# Mutations in a minibinder against a Nitrosotenuis protein

The target is a pyridoxamine 5'-phosphate oxidase N-terminal domain-containing protein from Nitrosotenuis, possibly a single domain of it. Its site spans strands, helices and loops, with a hydrophobic patch bordered by polar and charged side chains.

Target sequence: MVLIPEKIKQLIRKEKAFVVGTADKMGMPNVSPRTTFFLAPDGTIYWLELFKHKTYRNFQTNPWCSITVFDKKRLGGYQIKGKVQVVIDKKTRADITARIIDRLTREHRQRILKENKNPHLVKFVPKIFYSLNPNELSDSPLGLEATEESLNAANMQW

Starting design, a 92-residue minibinder: GEEERIAHEKAVLARIRKLLAQARAAVERFDKAKPEDEEAILDEIQVLLAQIVGLFDDNDIENPALFKEAEALYDQLQALRKKNQAIIKAKQ

Predicted starting complex, target first:
């Protein structure tokens, strides 16, 4: 299993958003932002796919997904390629969905719950990382390097 | 009306059962697959589960027995993922 580097996790926490790229069976792309997510202590990323989301429809034929997070000030960032899994366990879905929704304003939470009785919880499993920084002229994936700081953060419970 | 709602739910349940049968067949194929083919089969099962979960959620289906079948398939998928990961690590 590939661990998300702490530098990338910190950028996700700072930007509080990322862009999700998916494709249907024939390869037609879809790109959409996500701001309703949970970054678990072990580095796992979960998010909600709401009713009629094209992204979830693509996951029904193609599990591949690309996540992009930008540092808007530096015009750089990272791309993570990986696969999505649906979360089916009723208790796990309830617990993680609550963590995501509890971070929202009361009005936003009420709107989501009114419009989406059963939102889909998905889990992102990272495979490959790329730098999007212009000064790093490489097509090679970034190596994953576990540090003492990233290992300590991964031991947090949720 | 109510007759249309009942007919719709019945069709959704039939679709779920068909997808579960397809996924269980894929689980059986995994047991006989070459290592290089295993990841594609896992992806197939995951895609079928995404369709099944979507049908439950999007149609507000309440069928605990059928949902337990989906949960059992999910557990089988996780077990197969662990087997596949062990094979990949052994080759490194």
């Amino acid at each position: 299993m590939v661990l998300i580097p702490e530098k990338i996790k910190q950028l996700i926490r700072k930007e509080k958003a990322f862009v999700v790229g998916t494709a249907d069976k024939m390869g037609m792309p879809n790109v959409s932002p996500r701001t309703t997510f949970f970054l678990a202590p072990d580095g796992t990323i979960y998010w909600l796919e709401l009713f009629k989301h094209k992204t979830y429809r693509n996951f029904q034929t193609n599990p591949w997904c690309s996540i992009t997070v930008f540092d808007k000030k530096r015009l750089g960032g990272y791309q993570i390629k990986g696969k999505v899994q649906v979360v089916i366990d009723k208790k796990t879905r309830a617990d993680i969905t609550a963590r995501i929704i509890d971070r929202l304003t009361r009005e936003h939470r009420q709107r989501i719950l009114k419009e989406n009785k059963n939102p889909h919880l998905v889990k992102f499993v990272p495979k490959i990382f790329y730098s999007l920084n212009p000064n790093e002229l490489s097509d090679s994936p970034l190596g994953l390097e576990a540090t003492e700081e990233s290992l300590n953060a991964a031991n947090m419970q949720w | 009306g109510e007759e249309e709602r009942i007919a719709h739910e019945k069709a959704v349940l039939a679709r779920i059962r068909k997808l579960l049968a397809q996924a269980r067949a894929a689980v059986e194929r995994f047991d006989k697959a070459k290592p290089e083919d295993e990841e594609a089969i896992l992806d197939e099962i995951q895609v079928l589960l995404a369709q099944i979960v979507g049908l439950f959620d999007d149609n507000d289906i309440e069928n605990p027995a059928l949902f337990k079948e989906a949960e059992a398939l999910y557990d089988q998928l996780q077990a197969l993922r662990k087997k596949n990961q062990a094979i990949i690590k052994a080759k490194q």

The starting binder lays its second helix across the site, with support from the following loop and third helix. All structures and changes in binding are computed, and none is measured in the laboratory. Each step mutates the parent sequence, meaning the best design so far.

## Step 1: D57R

The first mutation is D57R, and predicted binding worsens sharply. In the parent, Asp57 on the second helix forms a salt bridge with target Arg93 and hydrogen bonds with target His120 and, through the backbone, Asn118. The variant cannot be placed reliably on the target. Arginine probably turns the attraction to Arg93 into repulsion, and Asp57 is retained.

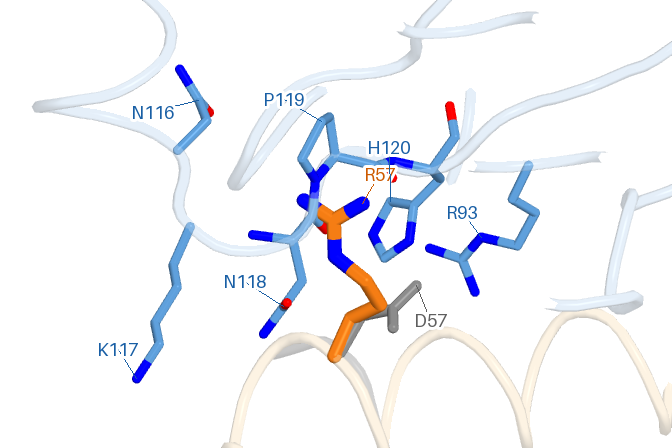
D57R laid onto the parent's pose, with the old side chain gray, the new one orange, and target residues including Arg93, Asn118 and His120 blue. These views use one predicted model apiece and draw its polar contacts as dashes; some don't hold up in repeat predictions, and the text doesn't count them.

## Step 2: L49H/A50L

For the L49H/A50L variant, the computed strength of binding shrinks greatly. Binder Leu49 originally grazes target Val86, while Ala50 lies against target Gln60 and makes a backbone hydrogen bond to target Tyr56. No dependable complex emerges, and the pair is dropped. A polar histidine near valine or a poorly fitting leucine could be responsible.

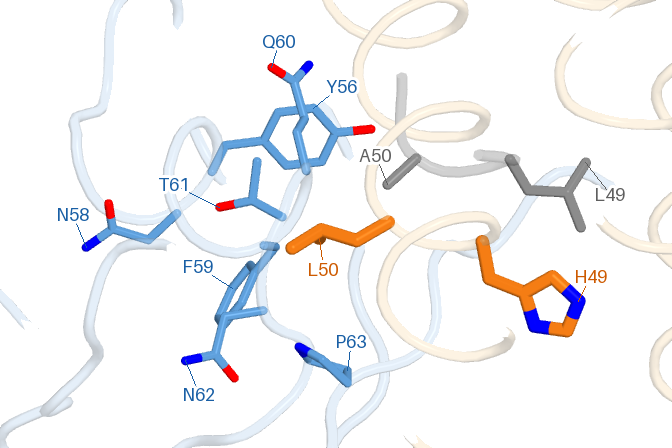
L49H/A50L laid onto the parent's pose near target Tyr56, Phe59 and Gln60.

## Step 3: Q51Y

The main finding for Q51Y is that it severely weakens the modelled interaction. Binder Gln51 rests on target Gln60 and hydrogen bonds to its backbone, whereas the tyrosine variant has no well-defined position. A rigid ring presumably cannot reproduce the flexible amide's bond, and Gln51 stays.

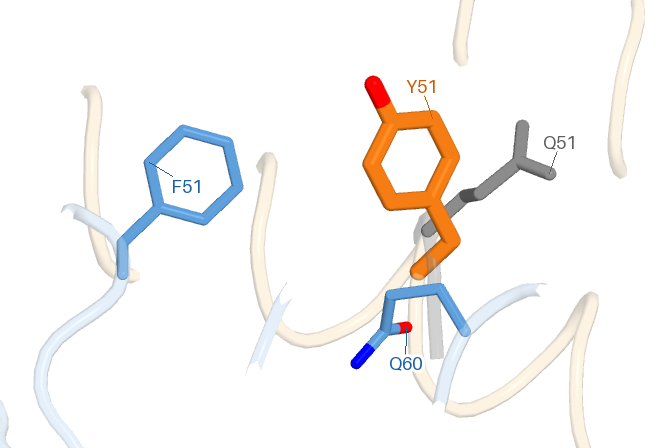
Q51Y beside target Phe51 and Gln60.

## Step 4: A50F

Predicted binding for A50F is stronger than for the parent sequence. Where alanine contacts target Tyr56 and Gln60, phenylalanine reaches from the second helix to target Val86, plausibly covering more hydrophobic surface. Binder Asp58 also gains a salt bridge with target Lys52, although some packing is lost, including that of binder Val53 on target Ile88. A50F is carried forward.

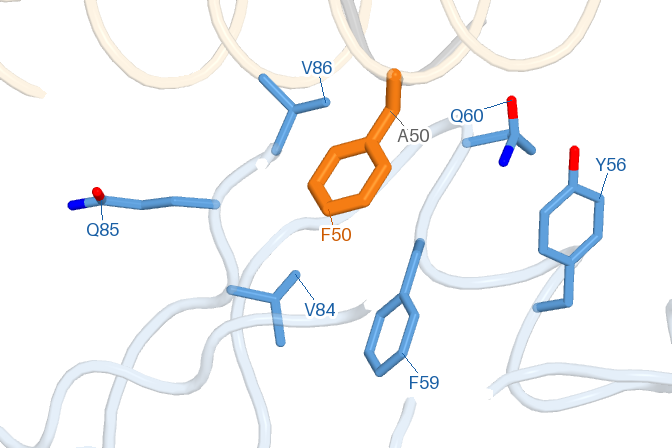
A50F among target Tyr56, Phe59, Gln60 and Val86.

## Step 5: F50S

With F50S, the predicted consequence is that binding worsens. Serine trades the ring's contact with target Val86 for a hydrogen bond to target Gln60, and binder Asp58 loses its bond to target His120. The new polar contact apparently does not repay the lost nonpolar one, so Phe50 remains.

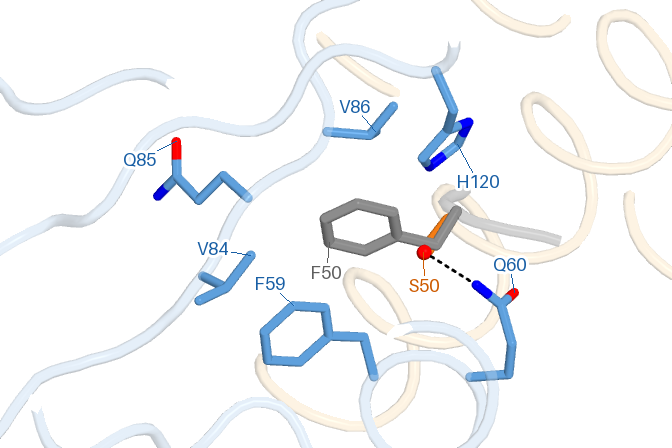
F50S with target Gln60, Val86 and His120.

## Step 6: E39Y/D43Y

For E39Y/D43Y, expected binding strength falls steeply. Both acids, on the binder's second helix, form salt bridges with target Lys83. Tyr39 instead meets target Glu149, while Tyr43 lies along target Thr61 to Pro63 and bonds to the backbone of target Phe59. The binder shifts, and its Gln51 loses the bond to target Gln60. The acids may therefore hold the helix in register, and both are kept.

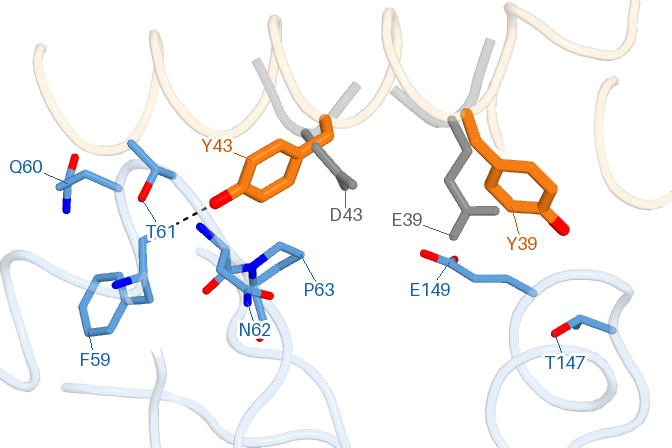
E39Y/D43Y with target Phe59, Pro63 and Glu149.

## Step 7: E71Q/R81Q

E71Q/R81Q leaves the predicted interaction essentially alone. On the binder's third helix, Gln71 lies against target Ile88 as glutamate does, while Gln81 keeps only a trace of arginine's contact with target Gln85. Neither charge appears essential, and the parent sequence is unchanged.

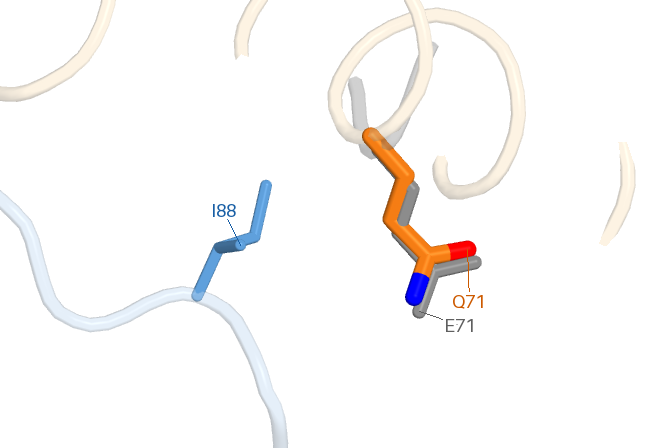
E71Q next to target Ile88.

## Step 8: F50Y/G54S

Computed binding for F50Y/G54S is far weaker than for the parent sequence. Binder Phe50 contacts target Val86, and Gly54 skims target Tyr56 and His120. The variant lacks a reliable pose and is discarded. Each mutation adds a hydroxyl where space may be limited, but their effects cannot be separated.

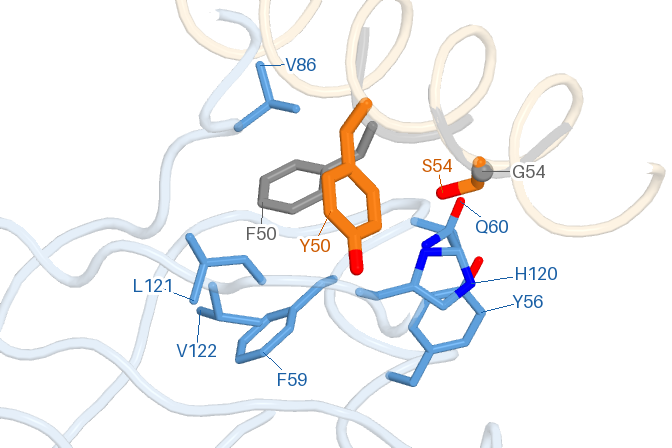
F50Y/G54S laid onto the parent's pose near target Tyr56, Val86 and His120.

## Step 9: D31G

The mutation here is D31G, and predicted binding holds. Position 31 lies on the binder's first helix, where neither residue makes lasting contact with the target, which probably explains the indifference. The parent keeps Asp31.

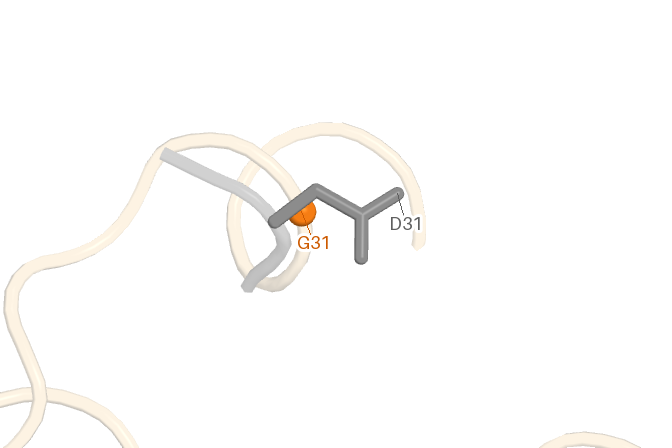
D31G, with no target residue close enough to be drawn.

## Step 10: Q46Y/F50V

For the Q46Y/F50V variant, modelled binding strength drops sharply. In the parent, Gln46 and Phe50 cover the adjacent target strand residues Gln85 and Val86. With both replaced, the binder's placement becomes uncertain. Extra bulk at 46 or shorter reach at 50 could disturb this fit, and neither mutation is kept.

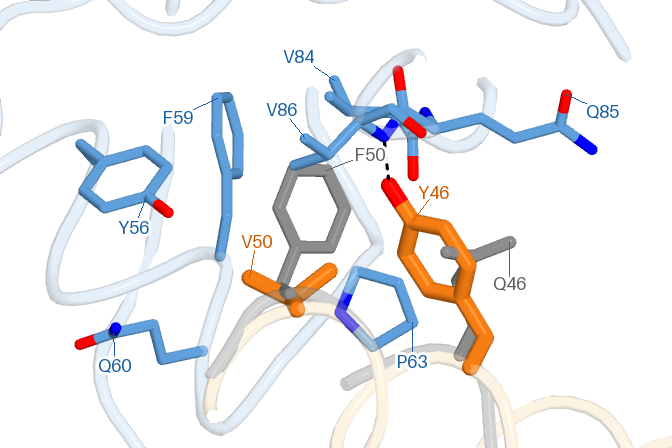
Q46Y/F50V with target Gln60, Gln85 and Val86.

## Step 11: E39D/D43A

The point about E39D/D43A is that it weakens the predicted interaction. Binder Ala43 still touches target Pro63, but both salt bridges to target Lys83 disappear. Binder Asp39 bonds to the backbone of target Glu148 and Glu149, bringing it near the latter's like charge. The pair is rejected, and the result again suggests that pairing with Lys83 matters.

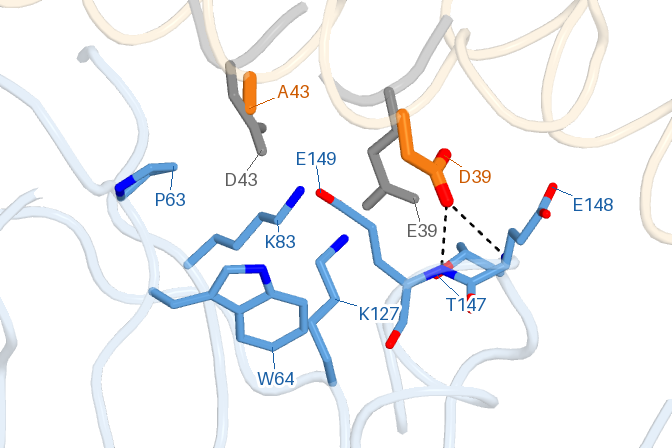
E39D/D43A with target Pro63, Lys83, Glu148 and Glu149.

## Step 12: Q46E/R81F

Expected binding strength for Q46E/R81F is lower than for the parent sequence. Binder Glu46 preserves the contact with target Gln85 and adds a hydrogen bond to the backbone of target Val86. Phe81 only brushes Gln85, against which binder Arg81 rests in the parent. This step alone cannot assign the loss, and the parent stands.

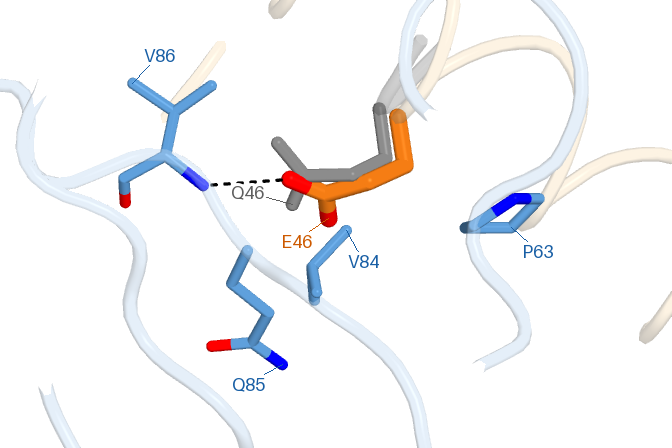
Q46E with target Pro63, Gln85 and Val86.

## Step 13: F50T

With F50T, binding is predicted to hold at about the parent's level. Threonine only lightly touches target Phe59, Gln60 and Val86, and binder Asp58 moves its hydrogen bond from target His120 to Tyr56. A ring thus seems dispensable. Threonine's methyl group may supply nonpolar contact that serine lacks, although the contacts do not fully explain the tie. Phe50 is retained.

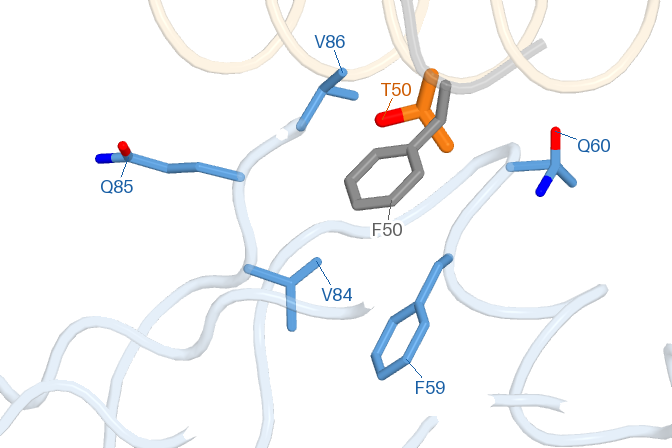
F50T among target Phe59, Gln60 and Val86.

## Step 14: Q46K/Q51R

For Q46K/Q51R, the computed strength of binding shrinks drastically. The binder's Gln46 and Gln51 engage target Gln85 and Gln60, respectively, and their replacement leaves no trustworthy pose. Long, positive side chains may suit this lysine- and arginine-bordered site poorly. Both glutamines stay.

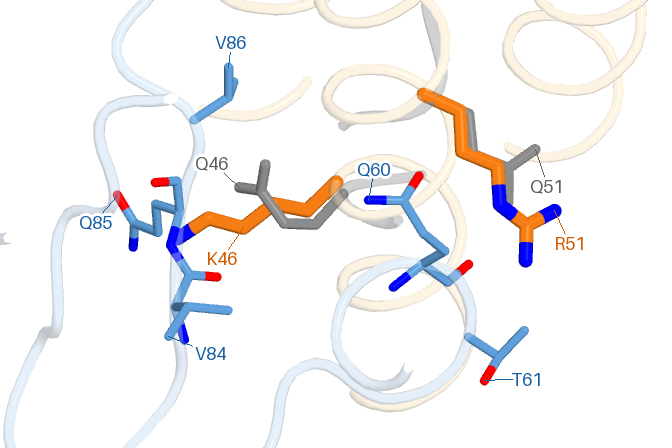
Q46K/Q51R laid onto the parent's pose near target Gln60 and Gln85.

## Step 15: D43V/Y74I

D43V/Y74I greatly weakens the modelled interaction. Valine cannot make binder Asp43's salt bridge to target Lys83, and isoleucine removes the third-helix ring that covers target Val86 and Ile88. Either loss could explain why the variant has no clear bound arrangement, and it is set aside.

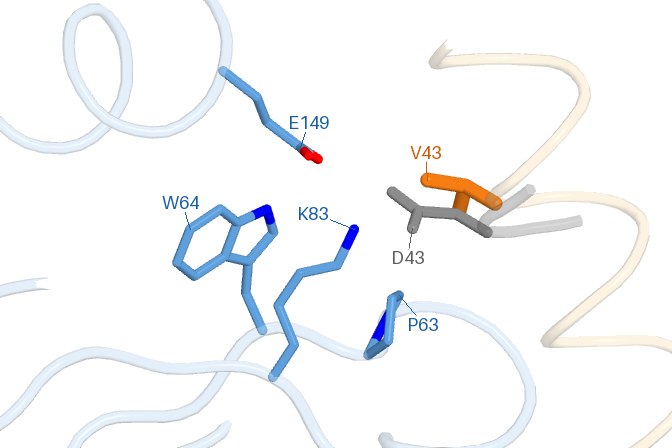
D43V with target Pro63, Trp64 and Lys83.

## Step 16: L49F/R81H

Predicted binding for L49F/R81H is stronger than for the parent sequence. Binder Phe49 reaches target Ile88, whereas leucine lies on Val86, and His81 retains little of arginine's contact with target Gln85. Binder Phe50 and Gly54 gain backbone hydrogen bonds to target Tyr56.

Against this, binder Asp58 loses its salt bridge to target Lys52, and binder Glu71 approaches the like-charged target Asp89. The new ring may seat the second helix better, but neither mutation is tested alone. Both are carried forward.

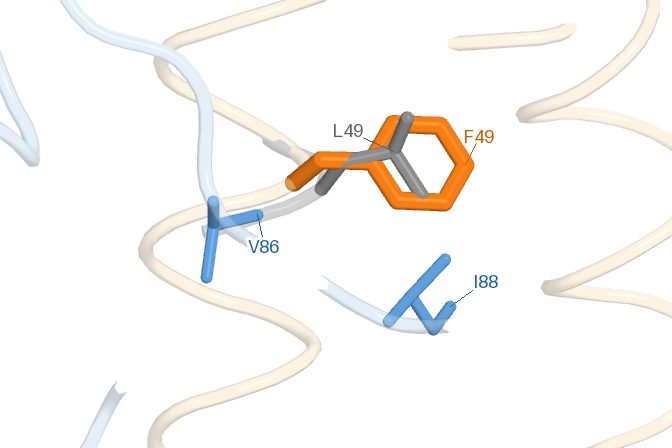
L49F beside target Val86 and Ile88.

## Step 17: Q46E

The mutation here is Q46E alone, and predicted binding worsens. Glutamate again keeps the contact with target Gln85 and bonds to the backbone of target Val86. Binder Phe49 and Phe50 gain packing, but binder Gly54 loses its bond to target Tyr56. Since both Glu46 variants fare worse, partly burying a charge may cost more than the added bond returns. Gln46 is kept.

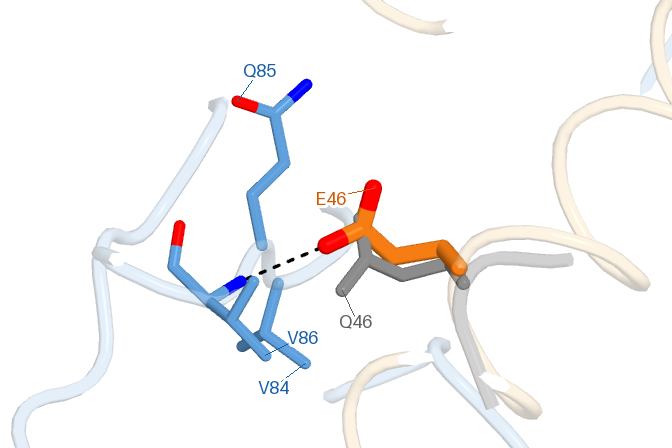
Q46E against target Val84, Gln85 and Val86.

## Final design: L49F/A50F/R81H

The best design combines the mutations of steps 4 and 16. It is predicted to bind far better than the starting design, with a confidently modelled interface.

Final sequence: GEEERIAHEKAVLARIRKLLAQARAAVERFDKAKPEDEEAILDEIQVLFFQIVGLFDDNDIENPALFKEAEALYDQLQALHKKNQAIIKAKQ

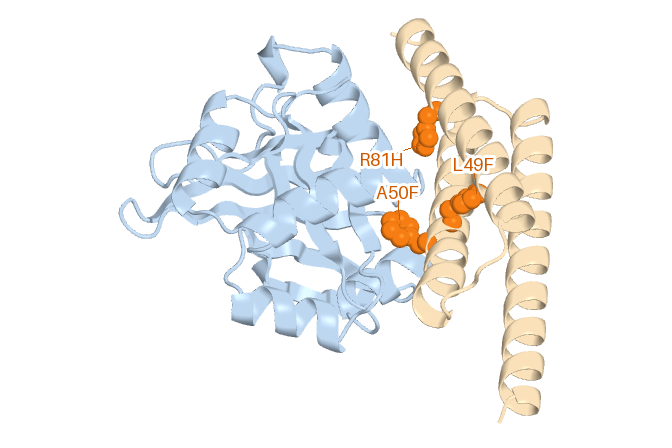
The final complex, with the target pale blue, the binder pale orange, and the side chains changed by L49F/A50F/R81H as orange spheres.

The predictions favor a hydrophobic center over target Val86 and Ile88, supplied by binder Phe49, Phe50, Val53, Phe67 and Tyr74. Phe50 also contacts target Tyr56, Phe59 and Gln60 in the final model. At that position phenylalanine outperforms alanine and serine, while threonine does about as well.

Around this center, they favor acids facing the target's positive charges: binder Asp43 with Lys83, Asp57 with Arg93, and Asp60 with Lys117, although the last pair is untested. Neutral glutamines suit binder positions 46 and 51, whereas positions 31, 71 and 81 tolerate some change.

The predictions argue against reversing the charge at binder position 57, placing glutamate at 46 or tyrosine at 51, and giving up the salt bridges to target Lys83. Binder Gly54 and Tyr74 are safest left alone, although the evidence for them comes only from paired mutations.